A lysine on one of the target's helices is the landmark of this site, because loops from both antibody chains meet around it. The target is an acyl carrier protein from Cytophagales, and the binder is an antibody Fv.

Target sequence: MGKYSQLRKITQVFSEYGIVLTGARKHDHFIFDLRMDKIFLNGLIYELEYALNIELEDHKVINVNAPSQLIALLLD

Starting design: VH: QVQLVQSGAEVKKPGASVKVSCKASGYTFPPALIHWVRQAPGQGLEWMGYIYPKSGDAKYNEKFRGKATMTSDTSASTAYMELSSLRSDDTAVYYCARQEGLFSGMDYWGQGTTVTVSS VL: DIVMTQSPSTLSASVGDRVTITCKASQDIYKFLAWYQQKPGKAPKLLISDATTLRSGVPSRFSGSGSGTEFTLTISSLQPDDFATYFCQQDLSAPYTFGQGTKLEIK

Backbone model:
């Protein structure tokens, strides 16, 4: 799967969770800026893993605060 | 290399206030949370609240609303907690602790600041 | 508030023993539980986050398990450095409450 196709899927999944990844907003804190609860964030991560057919390592995911950090892990 | 260095011990009389500082180094300060946790002599740990330095927003345990005020100065990489109207049962060690990620727990702690309130 | 209840309150054990500390939550906290170790006069140290994730620099003899309402911390072969007080903490929702602690003492 090419990088642009991965980004399109990522953007679509984020959009399904009500998150628009424009400009500086991709650096917004999931809880404080984007007002997500922790359970929904776990769901978002699972849906992204499923959409991209990947598994993220738990110890890397535990340090995530913002969409940009999560996207960097997904495209690694 | 991550380090949280707290201000020194304080001895106060009832009715006074105290401001504890927590200077952070070795990481990017504003995006991580700073929690405050207290431990009374011989007691367990009690979560007091956190500050989100990027926005200045704080979240308090309701038990400490009105007692504690949490702030930060991003230019100094420092978090603060002020306790007002001190009573003898406010005698405790007060810790600051960092939370880098939402699932990471409180991964680095300051050395603690002992506040003693006595007449 | 979510109440976290640890058992036992005090545990006596010998070097080499396998020890288990239990933490119960008053409601489902999924996997959102951390374990801390505290030695006298020192700040707590994070051992395990997210119920099972061993933190960097923590010896592999420590492990965490459980989900929902019941969680365990296990030390597979107790070492002299492990005599301390252990706390669990839920971090699902504020106030992020701790268990009352388990003091692990040398027998």
């Amino acid at each position: 799967m090419g990088k642009y196709s991965q980004l399109r899927k990522i953007t679509q999944v984020f959009s399904e969770y009500g998150i628009v990844l424009t400009g500086a907003r991709k650096h917004d804190h999931f809880i404080f800026d984007l007002r997500m609860d922790k359970i929904f964030l776990n769901g978002l991560i699972y849906e992204l893993e499923y959409a991209l057919n990947i598994e993220l390592e738990d110890h890397k995911v535990i340090n995530v605060n913002a969409p940009s950090q999560l996207i960097a892990l997904l495209l690694d | 290399q991550v380090q949280l260095v707290q201000s020194g011990a304080e001895v106060k009389k009832p009715g006074a206030s105290v401001k504890v500082s927590c200077k952070a180094s070795g990481y990017t300060f504003p995006p991580a949370l700073i929690h405050w946790v207290r431990q009374a002599p011989g007691q367990g740990l009690e979560w007091m609240g956190y500050i989100y330095p990027k926005s200045g927003d704080a979240k308090y345990n309701e038990k400490f609303r009105g007692k504690a005020t949490m702030t930060s100065d991003t230019s100094a990489s420092t978090a603060y907690m002020e306790l007002s109207s001190l009573r003898s049962d406010d005698t405790a060690v007060y810790y600051c602790a960092r939370q880098e990620g939402l699932f990471s727990g409180m991964d680095y702690w300051g050395q603690g600041t002992t506040v003693t309130v006595s007449s | 508030d979510i109440v976290m209840t640890q058992s036992p309150s005090t545990l006596s054990a010998s070097v080499g023993d396998r020890v288990t500390i239990t933490c119960k939550a008053s409601q489902d906290i999924y996997k959102f539980l951390a374990w801390y170790q505290q030695k006298p006069g020192k700040a707590p140290k994070l051992l395990i986050s997210d119920a099972t994730t061993l933190r960097s620099g923590v010896p592999s003899r420590f492990s965490g398990s459980g989900s929902g309402t019941e969680f365990t911390l296990t030390i597979s072969s107790l070492q002299p450095d492990d005599f301390a007080t252990y706390f669990c903490q839920q971090d699902l929702s504020a106030p992020y409450t701790f268990g009352q602690g388990t003091k692990l003492e040398i027998k």

Heavy- and light-chain residues carry the prefixes H: and L:, while target residues, such as that lysine, Lys38, carry none. Numbering runs sequentially along each chain. Every structure and outcome here is a computational prediction, and none comes from an experiment. Each round is compared with the parent sequence, the best design up to that point.

## Round 1: H:Y52F and H:F103L

Problem: H:Tyr52 in CDR-H2 rests against His29 and Phe32. H:Phe103 in CDR-H3 lies among Lys38, Leu41, Ile45 and Ile62. What happens when they become phenylalanine and leucine, respectively?

Solution: Predicted stability is about the same, and the parent sequence stays. H:Phe52 keeps only Phe32, H:Leu103 loses Ile45, and CDR-H3 gives up backbone hydrogen bonds to Ile62 and Val64. Both replacements are sizeable and hydrophobic, which may be why the pair is tolerated.

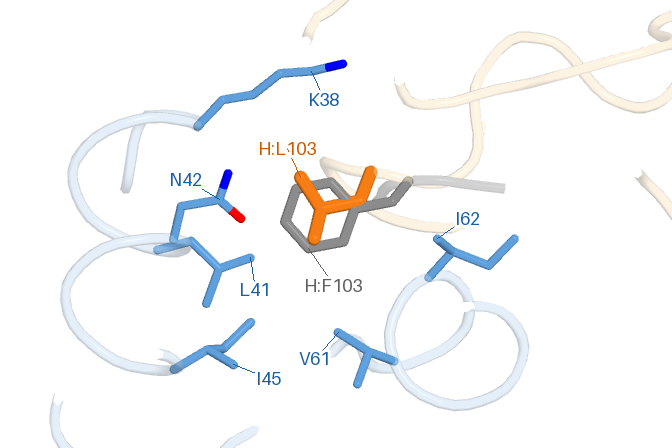
H:F103L among Lys38, Leu41, Ile45 and Ile62, with the old side chain gray, the new one orange and target residues blue. Here and below, any dashes link polar atoms that lie close in one sampled model; the description keeps to bonds found in a majority of the models.

## Round 2: H:D57E

Problem: H:Asp57 in CDR-H2 has no lasting contact with the target. What does lengthening it by one methylene, to glutamate, do?

Solution: The substitution is predicted to stabilize the complex and enters the parent sequence. H:Glu57 forms a salt bridge with Arg35, probably because the longer side chain brings its negative charge within reach.

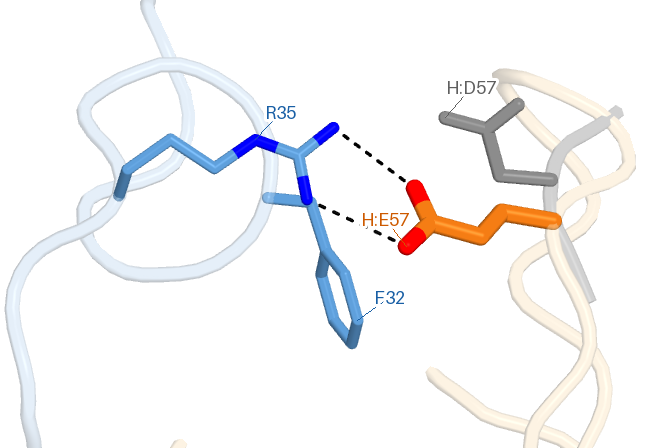
H:D57E beside Phe32 and Arg35.

## Round 3: H:F103Y

Problem: H:Phe103 now touches Lys38, Leu41, Ile45, Val61 and Ile62. How does this patch respond to tyrosine's added hydroxyl?

Solution: Tyrosine is predicted to destabilize the complex. It hydrogen-bonds to Asn42 but loses Val61, while L:Thr53 loses Asp58. The new bond may not repay the cost of bringing a polar group into largely hydrophobic surroundings.

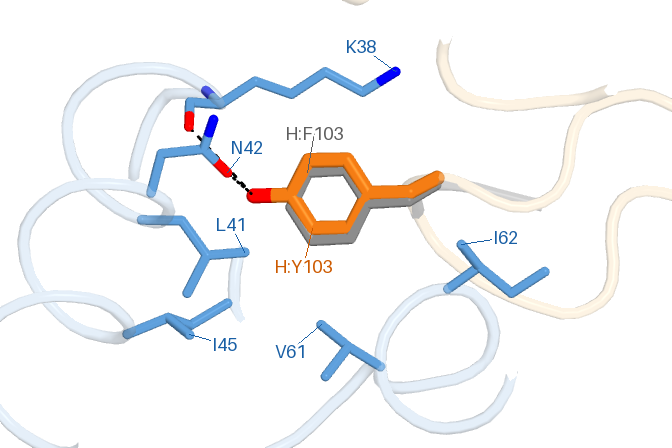
H:F103Y with Leu41, Asn42, Ile45 and Val61.

## Round 4: H:G101L

Problem: H:Gly101 in CDR-H3 only grazes Ile62, Asn63, Val64 and Asn65. What follows from giving it a leucine side chain?

Solution: The prediction is strong destabilization, and the binder can no longer be placed reliably. Glycine probably lets this loop approach closely, or bend in a way that larger residues resist.

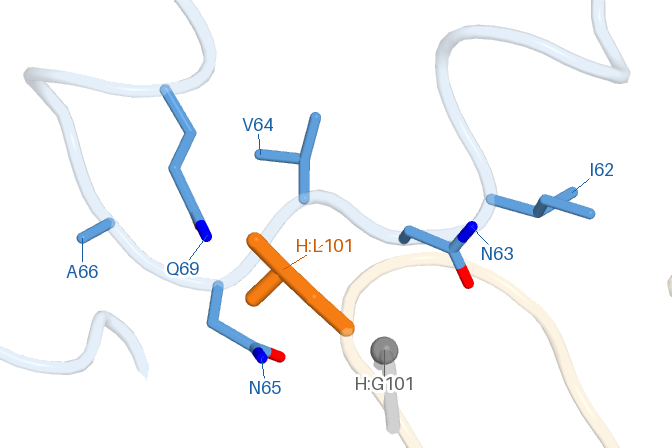
H:G101L overlaid on the parent's pose, near Ile62, Asn63, Val64 and Asn65.

## Round 5: L:F32Y

Problem: L:Phe32 in CDR-L1 lies against Lys38. How does tyrosine compare?

Solution: It is predicted to destabilize the complex. The ring stays on Lys38 and adds a hydrogen bond to Asn42, which H:Phe103 now also touches. These gains do not explain the result, though stripping water from the hydroxyl may carry a cost.

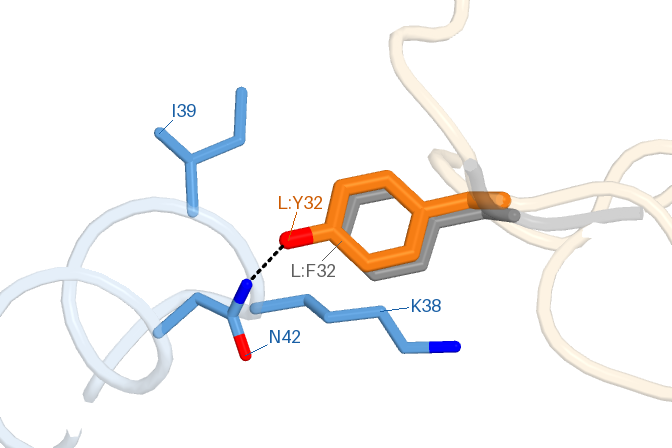
L:F32Y next to Lys38, Ile39 and Asn42.

## Round 6: H:F103N

Problem: Suppose H:Phe103, with its ring among Lys38, Leu41, Ile45, Val61 and Ile62, becomes asparagine. What should we expect?

Solution: The modelled complex is destabilized. H:Asn103 retains only Ile62, including the backbone hydrogen bond, while H:Tyr52 gains a hydrogen bond to Asp33. A small polar amide seems a poor cover for this hydrophobic surface.

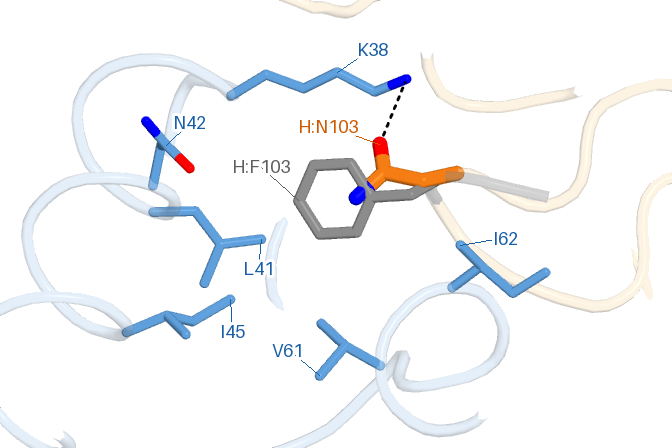
H:F103N amid Lys38, Leu41, Ile45, Val61 and Ile62.

## Round 7: H:G101V

Problem: H:Gly101 skims the stretch from Ile62 to Asn65. How does valine, shorter than leucine, fare there?

Solution: Valine is predicted to destabilize the complex greatly, again leaving no trustworthy binding pose. Two differently shaped side chains giving the same result suggests a need for glycine's small size or backbone freedom.

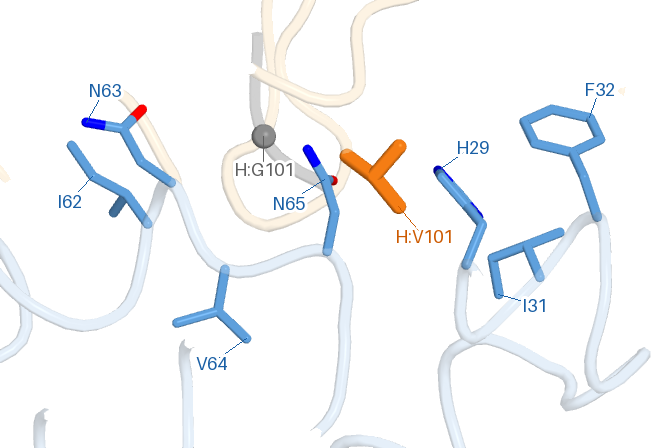
H:G101V overlaid on the parent's pose, near His29, Ile31, Phe32 and Ile62 to Asn65.

## Round 8: L:Y30L and L:L92V

Problem: L:Tyr30 in CDR-L1 and L:Leu92 in CDR-L3 both touch Ile39. What comes of trimming them to leucine and valine, respectively?

Solution: Together they are predicted to stabilize the complex, and both are carried forward. Each still touches Ile39, while L:Thr53 loses Asp58. Smaller aliphatic groups may fit better around Ile39, but the contacts show no clear cause, and neither substitution can be credited alone.

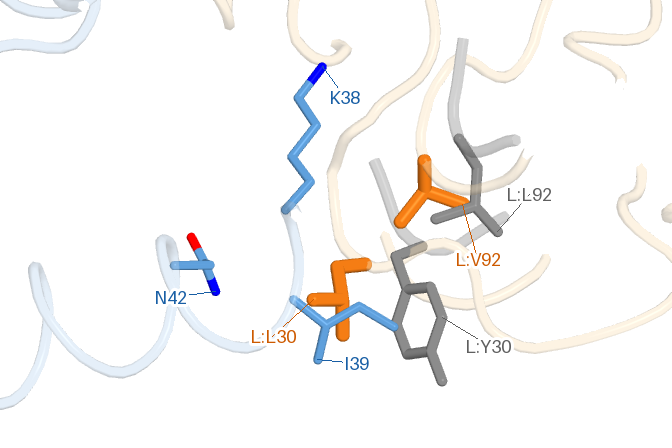
L:Y30L and L:L92V around Lys38, Ile39 and Asn42.

## Round 9: H:L33V

Problem: H:Leu33 in CDR-H1 leans on the target's Phe32. What does shortening it to valine do?

Solution: This is predicted to destabilize the complex. H:Val33 still meets Phe32, H:Lys54 gains a salt bridge with Asp33, and H:Leu102 gains contact with Leu41. The contacts leave the outcome unexplained, although valine may fit the ring less snugly.

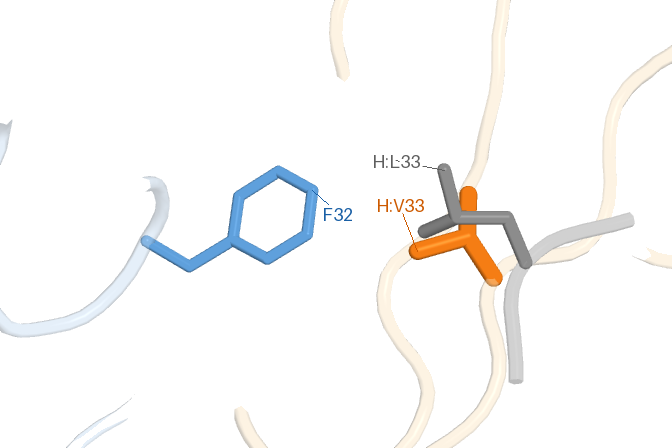
H:L33V beside the target's Phe32.

## Round 10: H:L102P and L:F32L

Problem: H:Leu102 in CDR-H3 contacts His29, Phe30, Ile31 and Asn65, and its backbone hydrogen-bonds to Lys38, Val64 and Asn65. L:Phe32 touches Lys38 and Asn42. What if they become proline and leucine, respectively?

Solution: Severe destabilization is predicted, with no dependable placement of the binder. Proline lacks an amide hydrogen and constrains the backbone, so it could disrupt those bonds. Losing the light-chain ring may also matter, and this round cannot separate the two.

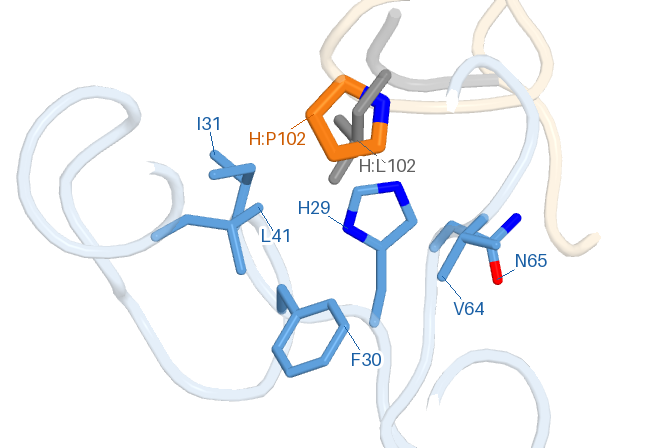
H:L102P with His29, Phe30, Ile31, Val64 and Asn65.

## Round 11: L:T53W

Problem: L:Thr53 in CDR-L2 lightly brushes Asp58, His59 and Ile62. What does tryptophan's broad ring do here?

Solution: It is predicted to destabilize the complex sharply. L:Trp53 rests on His59, which hardly accounts for so large an effect. Its bulk may be difficult to accommodate at this edge of the interface.

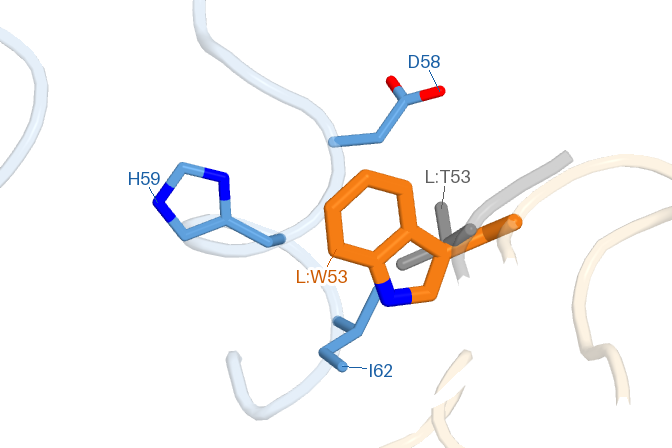
L:T53W near Asp58, His59 and Ile62.

## Round 12: L:K31H

Problem: L:Lys31 in CDR-L1 forms a salt bridge with Asp58 in the parent sequence. Which way does histidine move the balance?

Solution: The prediction moves toward destabilization. L:His31 trades the salt bridge for a hydrogen bond to Asn42. Being shorter and mostly uncharged, histidine probably cannot replace lysine's attraction to the aspartate.

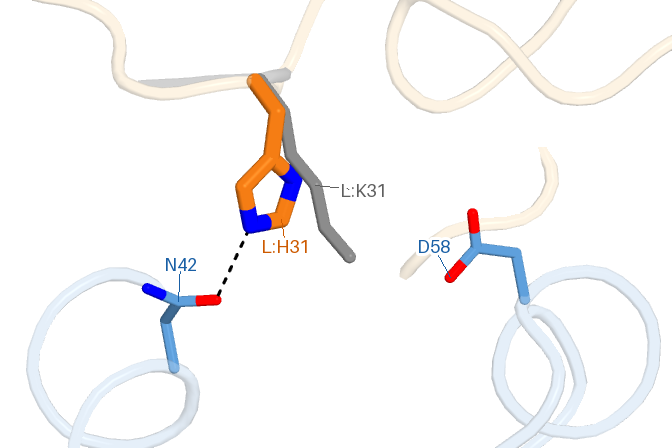
L:K31H with Asn42 and Asp58.

## Round 13: H:E57D

Problem: H:Glu57 now lies against Phe32 as well as pairing with Arg35. With the light chain altered since round 2, what does a return to aspartate do?

Solution: The reversal is predicted to destabilize the complex strongly. H:Asp57 holds neither contact, supporting the idea that reach matters along with charge.

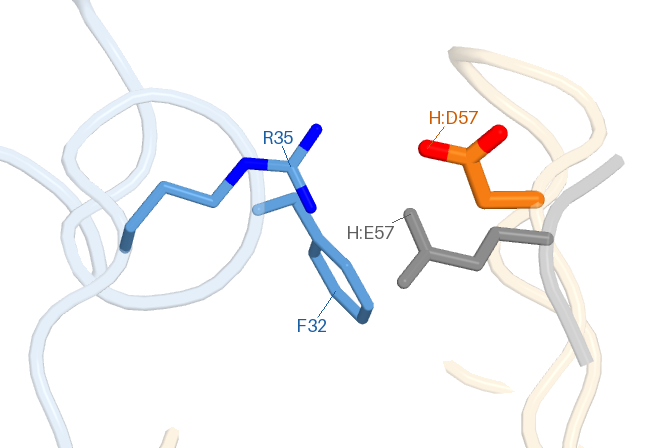
H:E57D beside Phe32 and Arg35.

## Round 14: H:L102I

Problem: H:Leu102 sits against His29, Phe30, Ile31 and Asn65. Isoleucine has the same atoms but branches nearer the backbone. How does it compare?

Solution: Isoleucine is predicted to stabilize the complex and joins the parent sequence. It preserves those contacts and the backbone hydrogen bonds, and adds packing against Lys38 and Leu41. Its shape apparently fills the space between the target's loop and helix better.

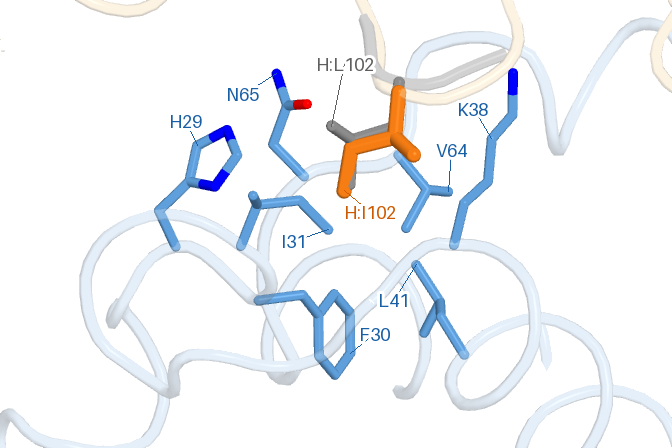
H:L102I among His29, Phe30, Ile31, Lys38, Leu41 and Asn65.

## Round 15: H:E57D with H:Ile102

Problem: In the new parent sequence, H:Glu57 still engages Phe32 and Arg35. What does aspartate do in this setting?

Solution: Destabilization is again predicted, though less than in round 13. Both contacts disappear, presumably because the shorter side chain cannot span the gap.

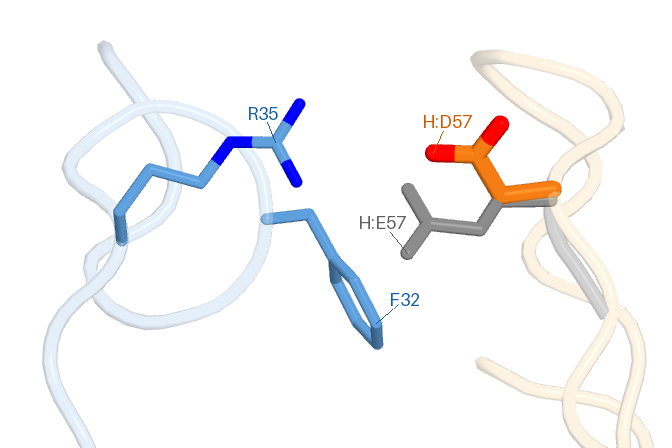
H:E57D shown with Phe32 and Arg35.

## Round 16: H:Y52A

Problem: H:Tyr52 contacts His29 and Phe32. What happens when alanine takes its place?

Solution: Alanine is predicted to destabilize the complex substantially. It still touches Phe32 but loses His29, and H:Glu57 slips off Phe32. Phenylalanine also lost His29 in round 1 without an overall penalty, so the missing ring is the likelier cause.

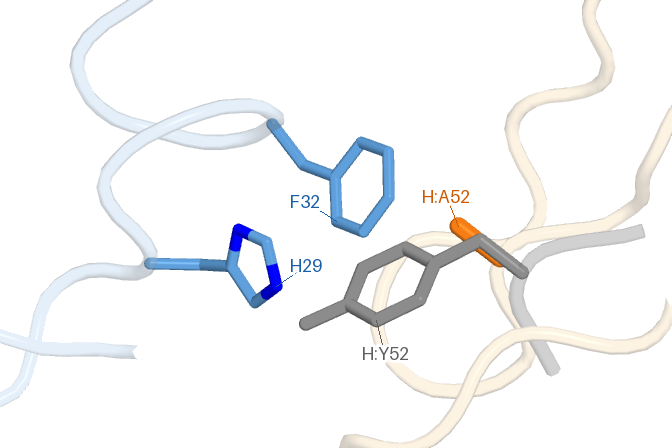
H:Y52A next to His29 and Phe32.

## What the target wants

The best design is the one from round 14, carrying H:D57E, H:L102I, L:Y30L and L:L92V. It is predicted to form a far more stable complex than the starting design, with a confidently modelled interface.

Final design: VH: QVQLVQSGAEVKKPGASVKVSCKASGYTFPPALIHWVRQAPGQGLEWMGYIYPKSGEAKYNEKFRGKATMTSDTSASTAYMELSSLRSDDTAVYYCARQEGIFSGMDYWGQGTTVTVSS VL: DIVMTQSPSTLSASVGDRVTITCKASQDILKFLAWYQQKPGKAPKLLISDATTLRSGVPSRFSGSGSGTEFTLTISSLQPDDFATYFCQQDVSAPYTFGQGTKLEIK

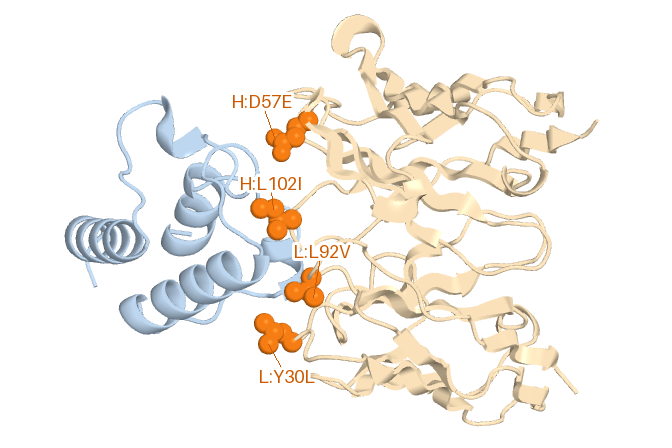
The whole final complex, with the target pale blue, the binder pale orange and side chains that differ from the start as orange spheres.

At the centre, the predictions favor a CDR-H3 that hydrogen-bonds through its backbone to Ile62, Val64 and Asn65. That loop does best with tiny H:Gly101, branched H:Ile102 and a large nonpolar residue such as H:Phe103. Around the target's Phe32, which H:Tyr50 also touches, they favor H:Leu33, an aromatic ring such as that of H:Tyr52, and H:Glu57, an acid long enough to reach Arg35.

On the light chain, the favored arrangement has L:Phe32 against Lys38 and the unvaried L:Asp91 pairing with its charge. The compact pair L:Leu30 and L:Val92 meets Ile39, and L:Lys31 keeps a positive charge near Asp58.

The predictions argue against enlarging H:Gly101, making H:Phe103 more polar, shortening the side chains around Phe32, replacing L:Thr53 with tryptophan, or combining H:L102P with L:F32L. A new hydrogen bond is no guarantee either, since every substitution that gains one to Asn42 is predicted to destabilize the complex.